# A minibinder at the surface of a fungal cupin

## The starting design and its footprint

The starting design is a helical minibinder of 69 residues that lies against a loop-rich surface of its target, a cupin type-2 domain-containing protein from Leotiomycetes. All structures and binding outcomes here are computed predictions, and none has been measured experimentally.

Target sequence: MDQYKRYLTSLDPSGKSIITPDTSLYLRPLANGTVARAYALSSIPANITNDTDLRAFRSTDTAQNEASYAGLDTALPNGVVMTYFELGPGAETVLHRTLSVDFSILIEGKLEMILDGGEKVQLKVGDSVIQRATMHKWRNLSKDKPVRLIGILCACKPVNIGGRLMQEEWVEGS

Starting binder: MTPEERREALSRLSDLIPEIIRRARNGEDVSETAAQIAAVLKKLPFRTQFSVMLFLSPELVDAVMKAAR

Backbone model:
């Protein structure tokens, strides 16, 4: 994953477009892969005045800045998180739900999505999944190569189905 | 939870998560580190607990959940 570049742009004092120096992803090793927060916004519409969003992202103080590059949350309650995910050979997640609309794009490898109702989809590079607060898991179909996807998780309003409020959760043992 | 308490909890997690991963990779006992992670996680919002657990291996999730009980 360290081969991927993430460019950030800004406006200089004259209003000209420039590239800022932060191009590297901050990689976090996981037991079964790697994750990198590429960017995050604590609110939508975003506030970019005086580089407010960029200052929050660059901050190492994750307690004051939920959008920090070092932040742990895969989703924010009022904002957006863009994340690079890598699952190692043969790895899979548990079934899980976030209260978000997720734009998931396969960029490398072979990936299977499994829904809690038992439906399965095998993805090729370039395929995408729009998760709308759905309970799902990811499975790497390769036993010798990693799989990599970009997830952009956008906060959504509370979801009520038949009088039940859907919760962020995972299914133990799945 | 106060902002200071949250900062301390997040700082502890930033140390503990790499530690439990390293111990697991080396075949070392993870039970004490799992208990420390469980104790810190319960002070944090559920969304943070969820995010941490999502990226642990099933074995480490089991260890942390066992320690939380």
């Amino acid at each position: 994953m360290d081969q991927y570049k993430r460019y950030l742009t800004s406006l200089d004092p004259s209003g000209k477009s420039i590239i800022t120096p932060d191009t590297s992803l901050y990689l976090r090793p996981l037991a079964n892969g790697t994750v990198a927060r590429a960017y995050a916004l604590s609110s939508i519409p975003a506030n970019i005045t005086n580089d407010t969003d960029l200052r929050a992202f660059r901050s190492t103080d994750t307690a004051q800045n939920e959008a920090s590059y070092a932040g742990l949350d895969t989703a924010l309650p009022n904002g957006v998180v863009m994340t690079y995910f890598e699952l190692g050979p043969g790895a899979e997640t548990v079934l899980h739900r976030t209260l978000s609309v997720d734009f998931s794009i396969l960029i490398e490898g072979k990936l299977e999505m499994i829904l809690d109702g038992g439906e399965k989809v095998q993805l090729k590079v370039g395929d995408s999944v729009i998760q709308r607060a759905t309970m799902h898991k990811w499975r790497n179909l390769s036993k010798d190569k990693p799989v990599r996807l970009i997830g952009i998780l956008c906060a959504c309003k509370p979801v009520n189905i038949g009088g039940r409020l859907m919760q962020e959760e995972w299914v133990e043992g799945s | 939870m106060t902002p200071e308490e949250r900062r301390e909890a997040l700082s502890r997690l930033s140390d503990l998560i790499p530690e439990i991963i390293r111990r697991a990779r080396n075949g070392e006992d993870v039970s004490e580190t799992a208990a420390q992670i469980a104790a810190v996680l319960k002070k944090l919002p559920f969304r943070t607990q969820f995010s941490v657990m999502l990226f642990l291996s099933p074995e480490l999730v089991d260890a942390v959940m066992k320690a939380a009980r």

Binder helix 3 forms the centre of the interface. Its R47, T48 and S51 make polar contacts around target D73 and T74, its F46, F50 and M53 gather around target W170, and its F55 rests on a patch that includes target L30 and V35. Helix 1 runs from target D61 and A63 past L72 to L30, while the binder's C-terminal end approaches target E172.

Each step mutates the best design so far, called the reference, and is judged against it. Mutations always refer to the binder.

## Helices 1 and 3 beside target A63 and D73

Step 1, R47D, ranks worse than the starting design. The arginine forms a salt bridge with target D73 and lies against P77, whereas the mutant cannot be placed reliably on the target. A likely cause is that aspartate turns attraction to D73 into repulsion.

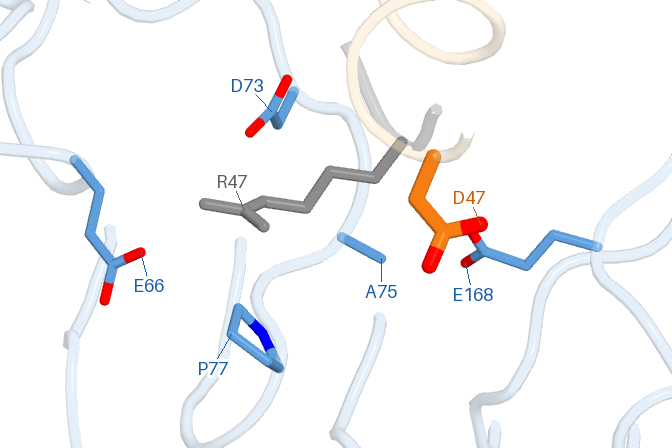
R47D laid onto the earlier pose near target D73, P77 and E168, with the old side chain gray, the new one orange and target residues blue. Only one of the repeated predictions is pictured each time, with dashes for its possible hydrogen bonds; the description keeps to bonds found in a majority of the models.

In step 2, S51E scores below the reference. The serine sits against target D73 and hydrogen-bonds to the side chain and backbone of T74. Glutamate leaves the binding mode uncertain, and is plausibly too long and too acidic for this site.

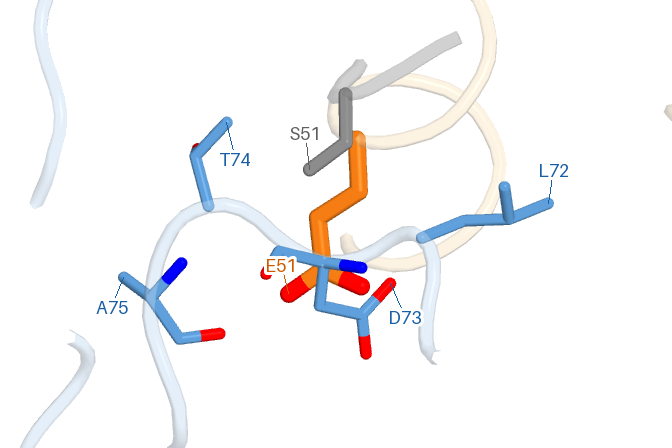
S51E laid onto the earlier pose, beside target L72, D73, T74 and A75.

Step 3 combines L10M and L54N, and is expected to give a weaker binder. Originally, binder L10 touches target A63 and binder L54 touches target H96. No dependable pose emerges, so the cost could come from reshaping the first contact, making the second polar, or both.

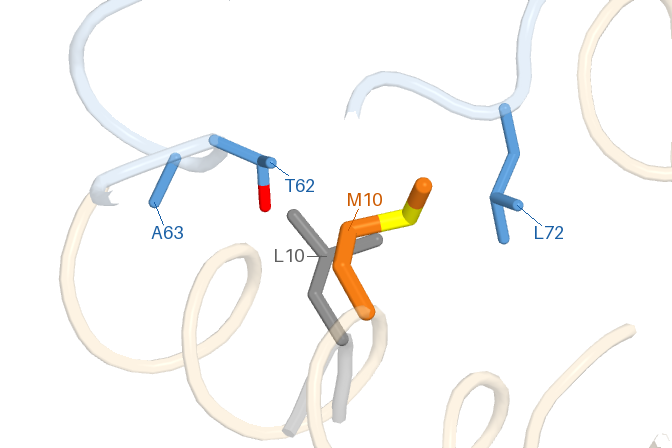
L10M with target T62, A63 and L72.

R7L, in step 4, ranks worse. The arginine pairs with target D61 while leaning on A63. The mutant's placement is unresolved, but leucine cannot form a salt bridge, which suggests that this charge pair helps hold helix 1.

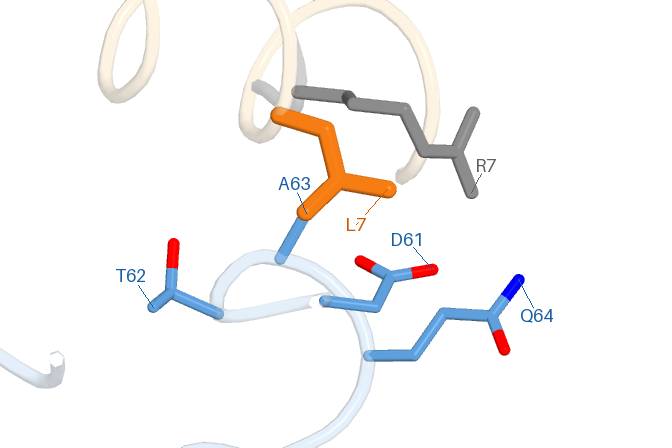
R7L laid onto the earlier pose, along target D61 to Q64.

Step 5 introduces S51H, which scores below the reference. The serine's hydrogen bonds to target T74 give way to an uncertain interface. Histidine is usually uncharged, so excess size is the simplest explanation covering both it and glutamate.

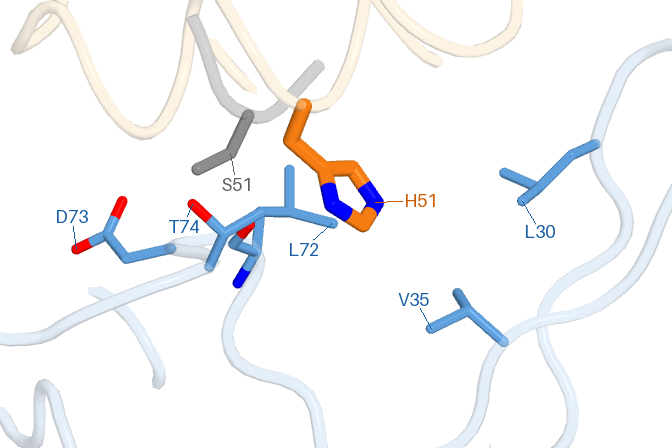
S51H among target L30, V35, L72, D73 and T74.

## Helices 3 and 4 against the acidic loops

In step 6, D62Y ranks about level with the reference and is not kept. The binder's aspartate sits near the like charge of target E172, which tyrosine only grazes. Any repulsion relieved at this edge appears to matter little.

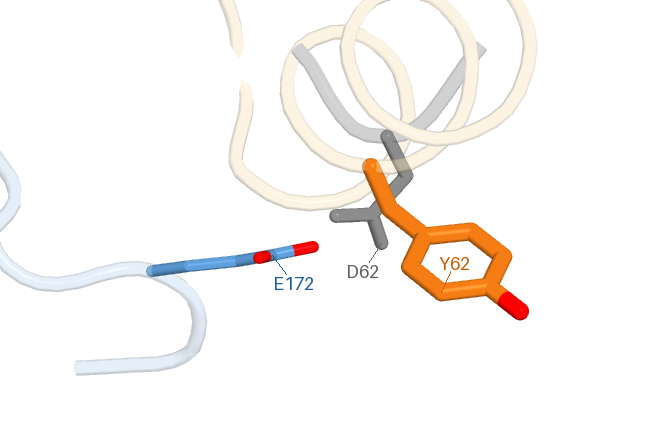
D62Y next to target E172.

With R47W, step 7 is expected to yield a weaker binder. Tryptophan cannot reproduce the salt bridge to target D73, and the complex has no well-defined arrangement. Its broad, rigid ring may fit poorly against this polar loop.

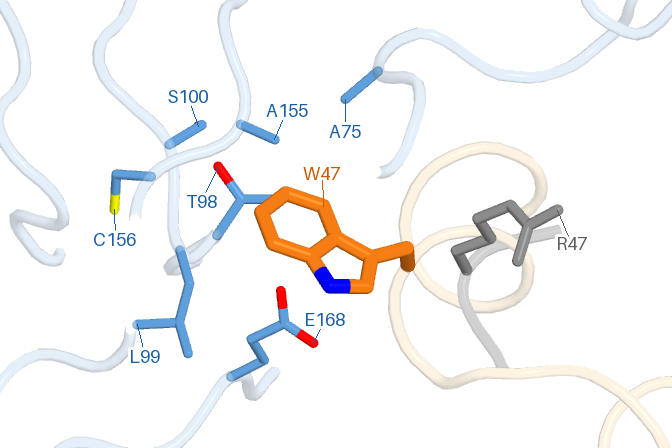
R47W with nearby target residues, including A75, T98 and E168.

Step 8 pairs T48Q with A67R and ranks worse. Binder T48 hydrogen-bonds to target D73, while binder A67 has no consistent partner. Glutamine may overreach a bond suited to threonine, but without a trustworthy pose or separate variants, neither mutation can be blamed.

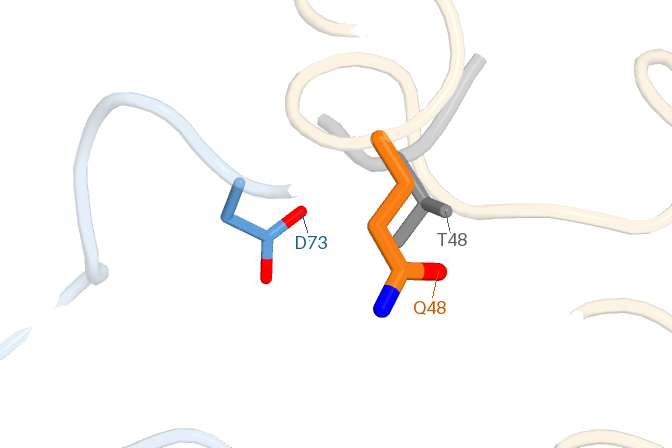
T48Q beside target D73.

## The L30 patch and its neighbouring loops

F55V, in step 9, scores about the same as the reference and is set aside. Phenylalanine contacts target L30, V35, T74 and F85, whereas the smaller valine merely brushes P29, L30 and A31. Nearby contacts also shift: binder S51 bonds to the backbone of target L72 in place of that of T74, and binder L54 gains a backbone hydrogen bond with target A31. These adjustments may offset the lost packing.

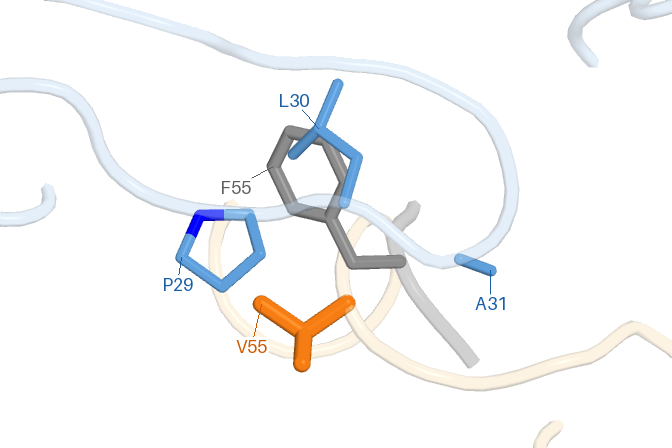
F55V near target P29, L30 and A31, with the old binder laid onto the new pose.

Step 10, R47S, leaves the ranking essentially unchanged. Serine gives up the salt bridge but hydrogen-bonds to target D73 and the backbone of A75, while binder R6 takes up a salt bridge with D73. Such compensation could explain why serine is tolerated where aspartate and tryptophan are not. The reference keeps R47.

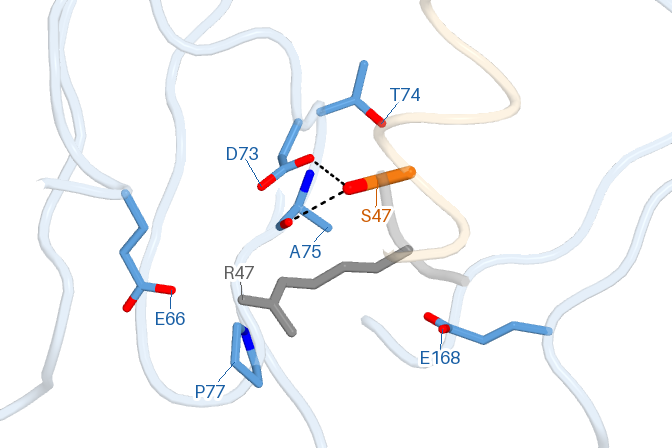
R47S with target D73, T74, A75 and P77.

In step 11, R6M is expected to bind about as well as the starting design, which remains the reference. Methionine still lies against target A63 but loses arginine's hydrogen bond to that residue's backbone, so the bond seems dispensable.

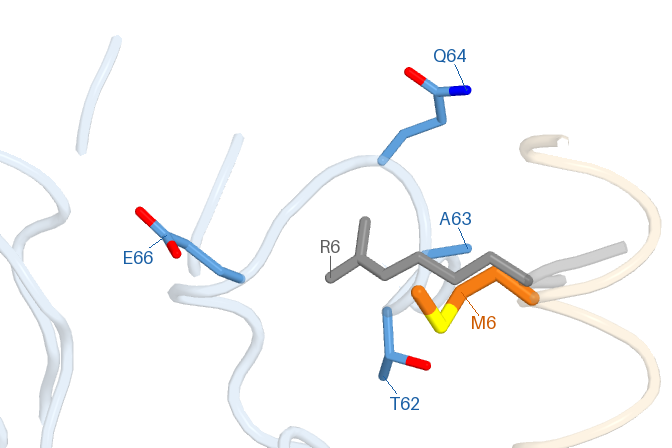
R6M alongside target T62, A63, Q64 and E66.

Step 12 makes R6K and F55Y together, and the pair scores above the reference. Lysine, like methionine, retains only the packing against target A63. Tyrosine stays on target L30 and V35, exchanges T74 and F85 for L72, and adds a hydrogen bond to R28 and a backbone bond with A31. Binder L54 also settles against target T74. An aromatic ring with a polar tip plausibly suits this partly polar patch, although neither mutation is tested alone. Both are carried forward.

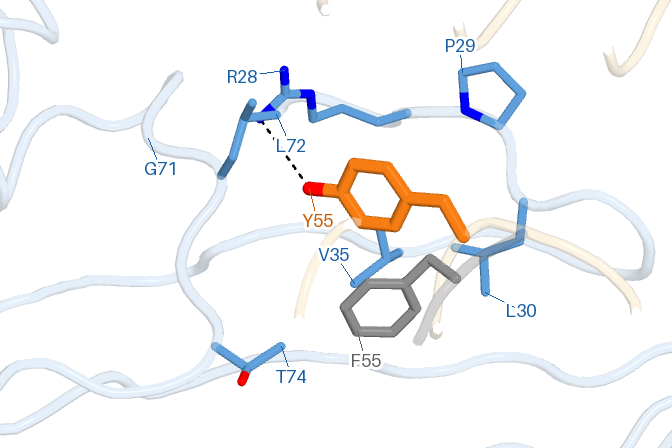
F55Y among target R28, L30, V35, L72 and T74.

## Helix 3 and the following loop, from target E168 to A31

In step 13, F50R ranks far better and joins the reference. Phenylalanine offers only packing, against target H96, T98 and W170. Arginine keeps contact with T98 and W170, reaches E169, hydrogen-bonds to T74 and T98, and forms a salt bridge with E168. Its long stem apparently preserves much of the packing while its charged head satisfies polar groups that a phenyl ring cannot. Binder Q49, P58 and V61 also gain contacts with target W170, E92 and V94, respectively.

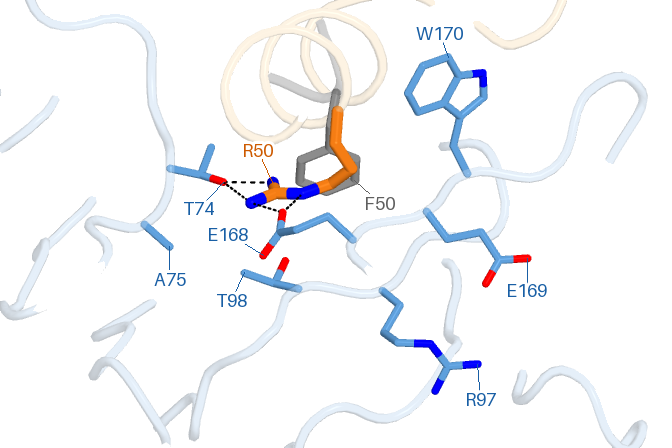
F50R surrounded by target T74, T98, E168, E169 and W170.

Step 14, R50Y, scores far below this new reference. The arginine's network with target T74, T98 and E168 is replaced by no reliable binding mode. An aromatic ring, even with a hydroxyl, seems a poor substitute for a flexible cation here.

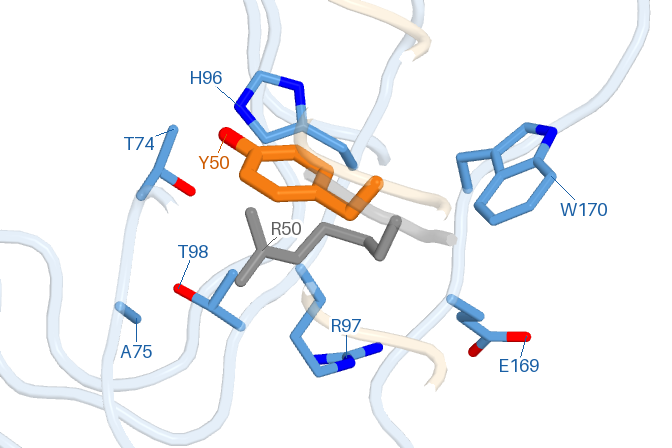
R50Y with target T74, H96, T98 and W170.

Q49M and S57T, combined in step 15, rank worse and are discarded. Methionine contacts target W170 as glutamine does, and threonine rests on target A31, where serine only skims A31 and E92. Elsewhere, hydrogen bonds disappear between binder R25 and the target L30 backbone, and between binder R50 and target T98. These losses may explain the decline, but cannot be assigned to either mutation.

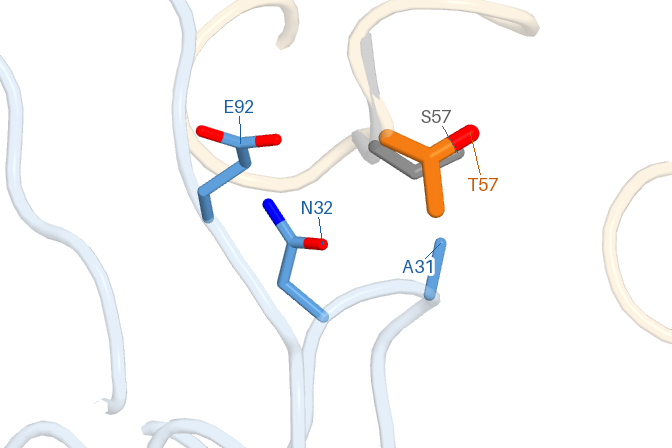
S57T near target A31, N32 and E92.

In step 16, S57D is expected to make a stronger binder, and it is retained. Aspartate turns serine's glancing approach to target A31 into steady packing. Threonine makes that contact too, so the contacts alone do not clearly explain the gain.

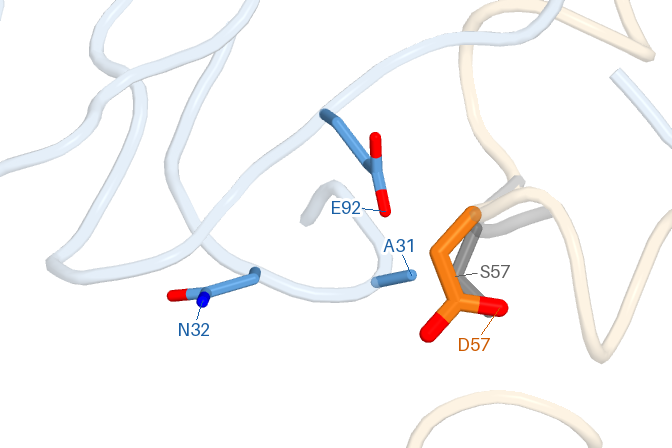
S57D near target A31, N32 and E92.

Step 17, S51F, ranks far worse than the reference. Phenylalanine lacks the hydroxyl with which serine can bond to target T74, and no convincing pose is found. As with glutamate and histidine, a larger side chain probably crowds the close approach of helix 3.

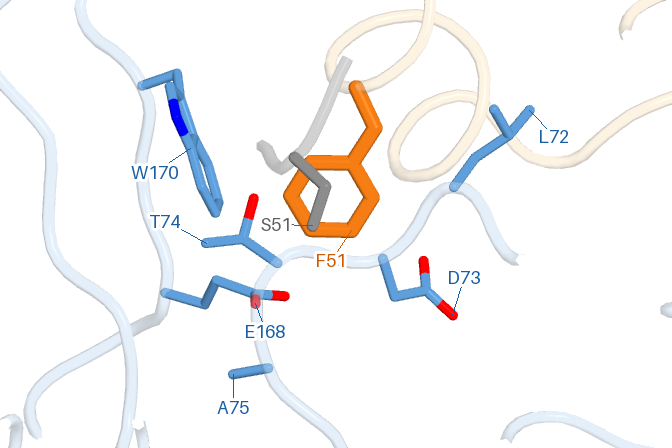
S51F with target L72 to A75, E168 and W170.

## The interface as a whole

The best design is that of step 16. It carries R6K, F50R, F55Y and S57D, ranks far better than the start, and has a confidently predicted interface.

Final binder: MTPEEKREALSRLSDLIPEIIRRARNGEDVSETAAQIAAVLKKLPFRTQRSVMLYLDPELVDAVMKAAR

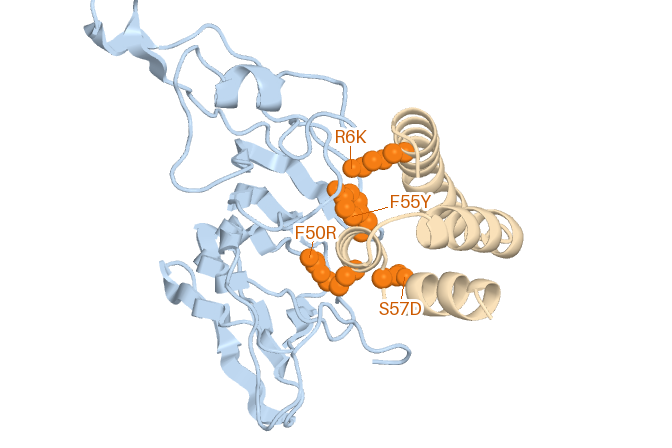
The final complex, with the target pale blue, the binder pale orange and the side chains changed by R6K, F50R, F55Y and S57D as orange spheres.

The predictions favor a binder whose helix 3 combines packing with well-placed polar groups. The clearest preferences are arginine at position 50, linking target T74, T98 and E168 beside W170, and a small hydrogen-bonding serine at 51, facing target T74. Tyrosine at 55, favored in company with lysine at 6, covers target L30, V35 and L72. In the final model it hydrogen-bonds to the L72 backbone rather than to R28.

Around this centre, the predictions favor arginine at binder position 7, opposite target D61, and aspartate at 57, against target A31. Position 47 accepts arginine or serine, and its salt bridge to target D73 is absent from the final model. Binder L10, T48 and L54 are prudent to retain, though each is tested only in a double mutant, while positions 6 and 62 appear more permissive. The changes to avoid are large side chains at 51, aromatic rings in place of arginine at 50, an acid or a bulky ring at 47, and a hydrophobic replacement for the positive charge at 7.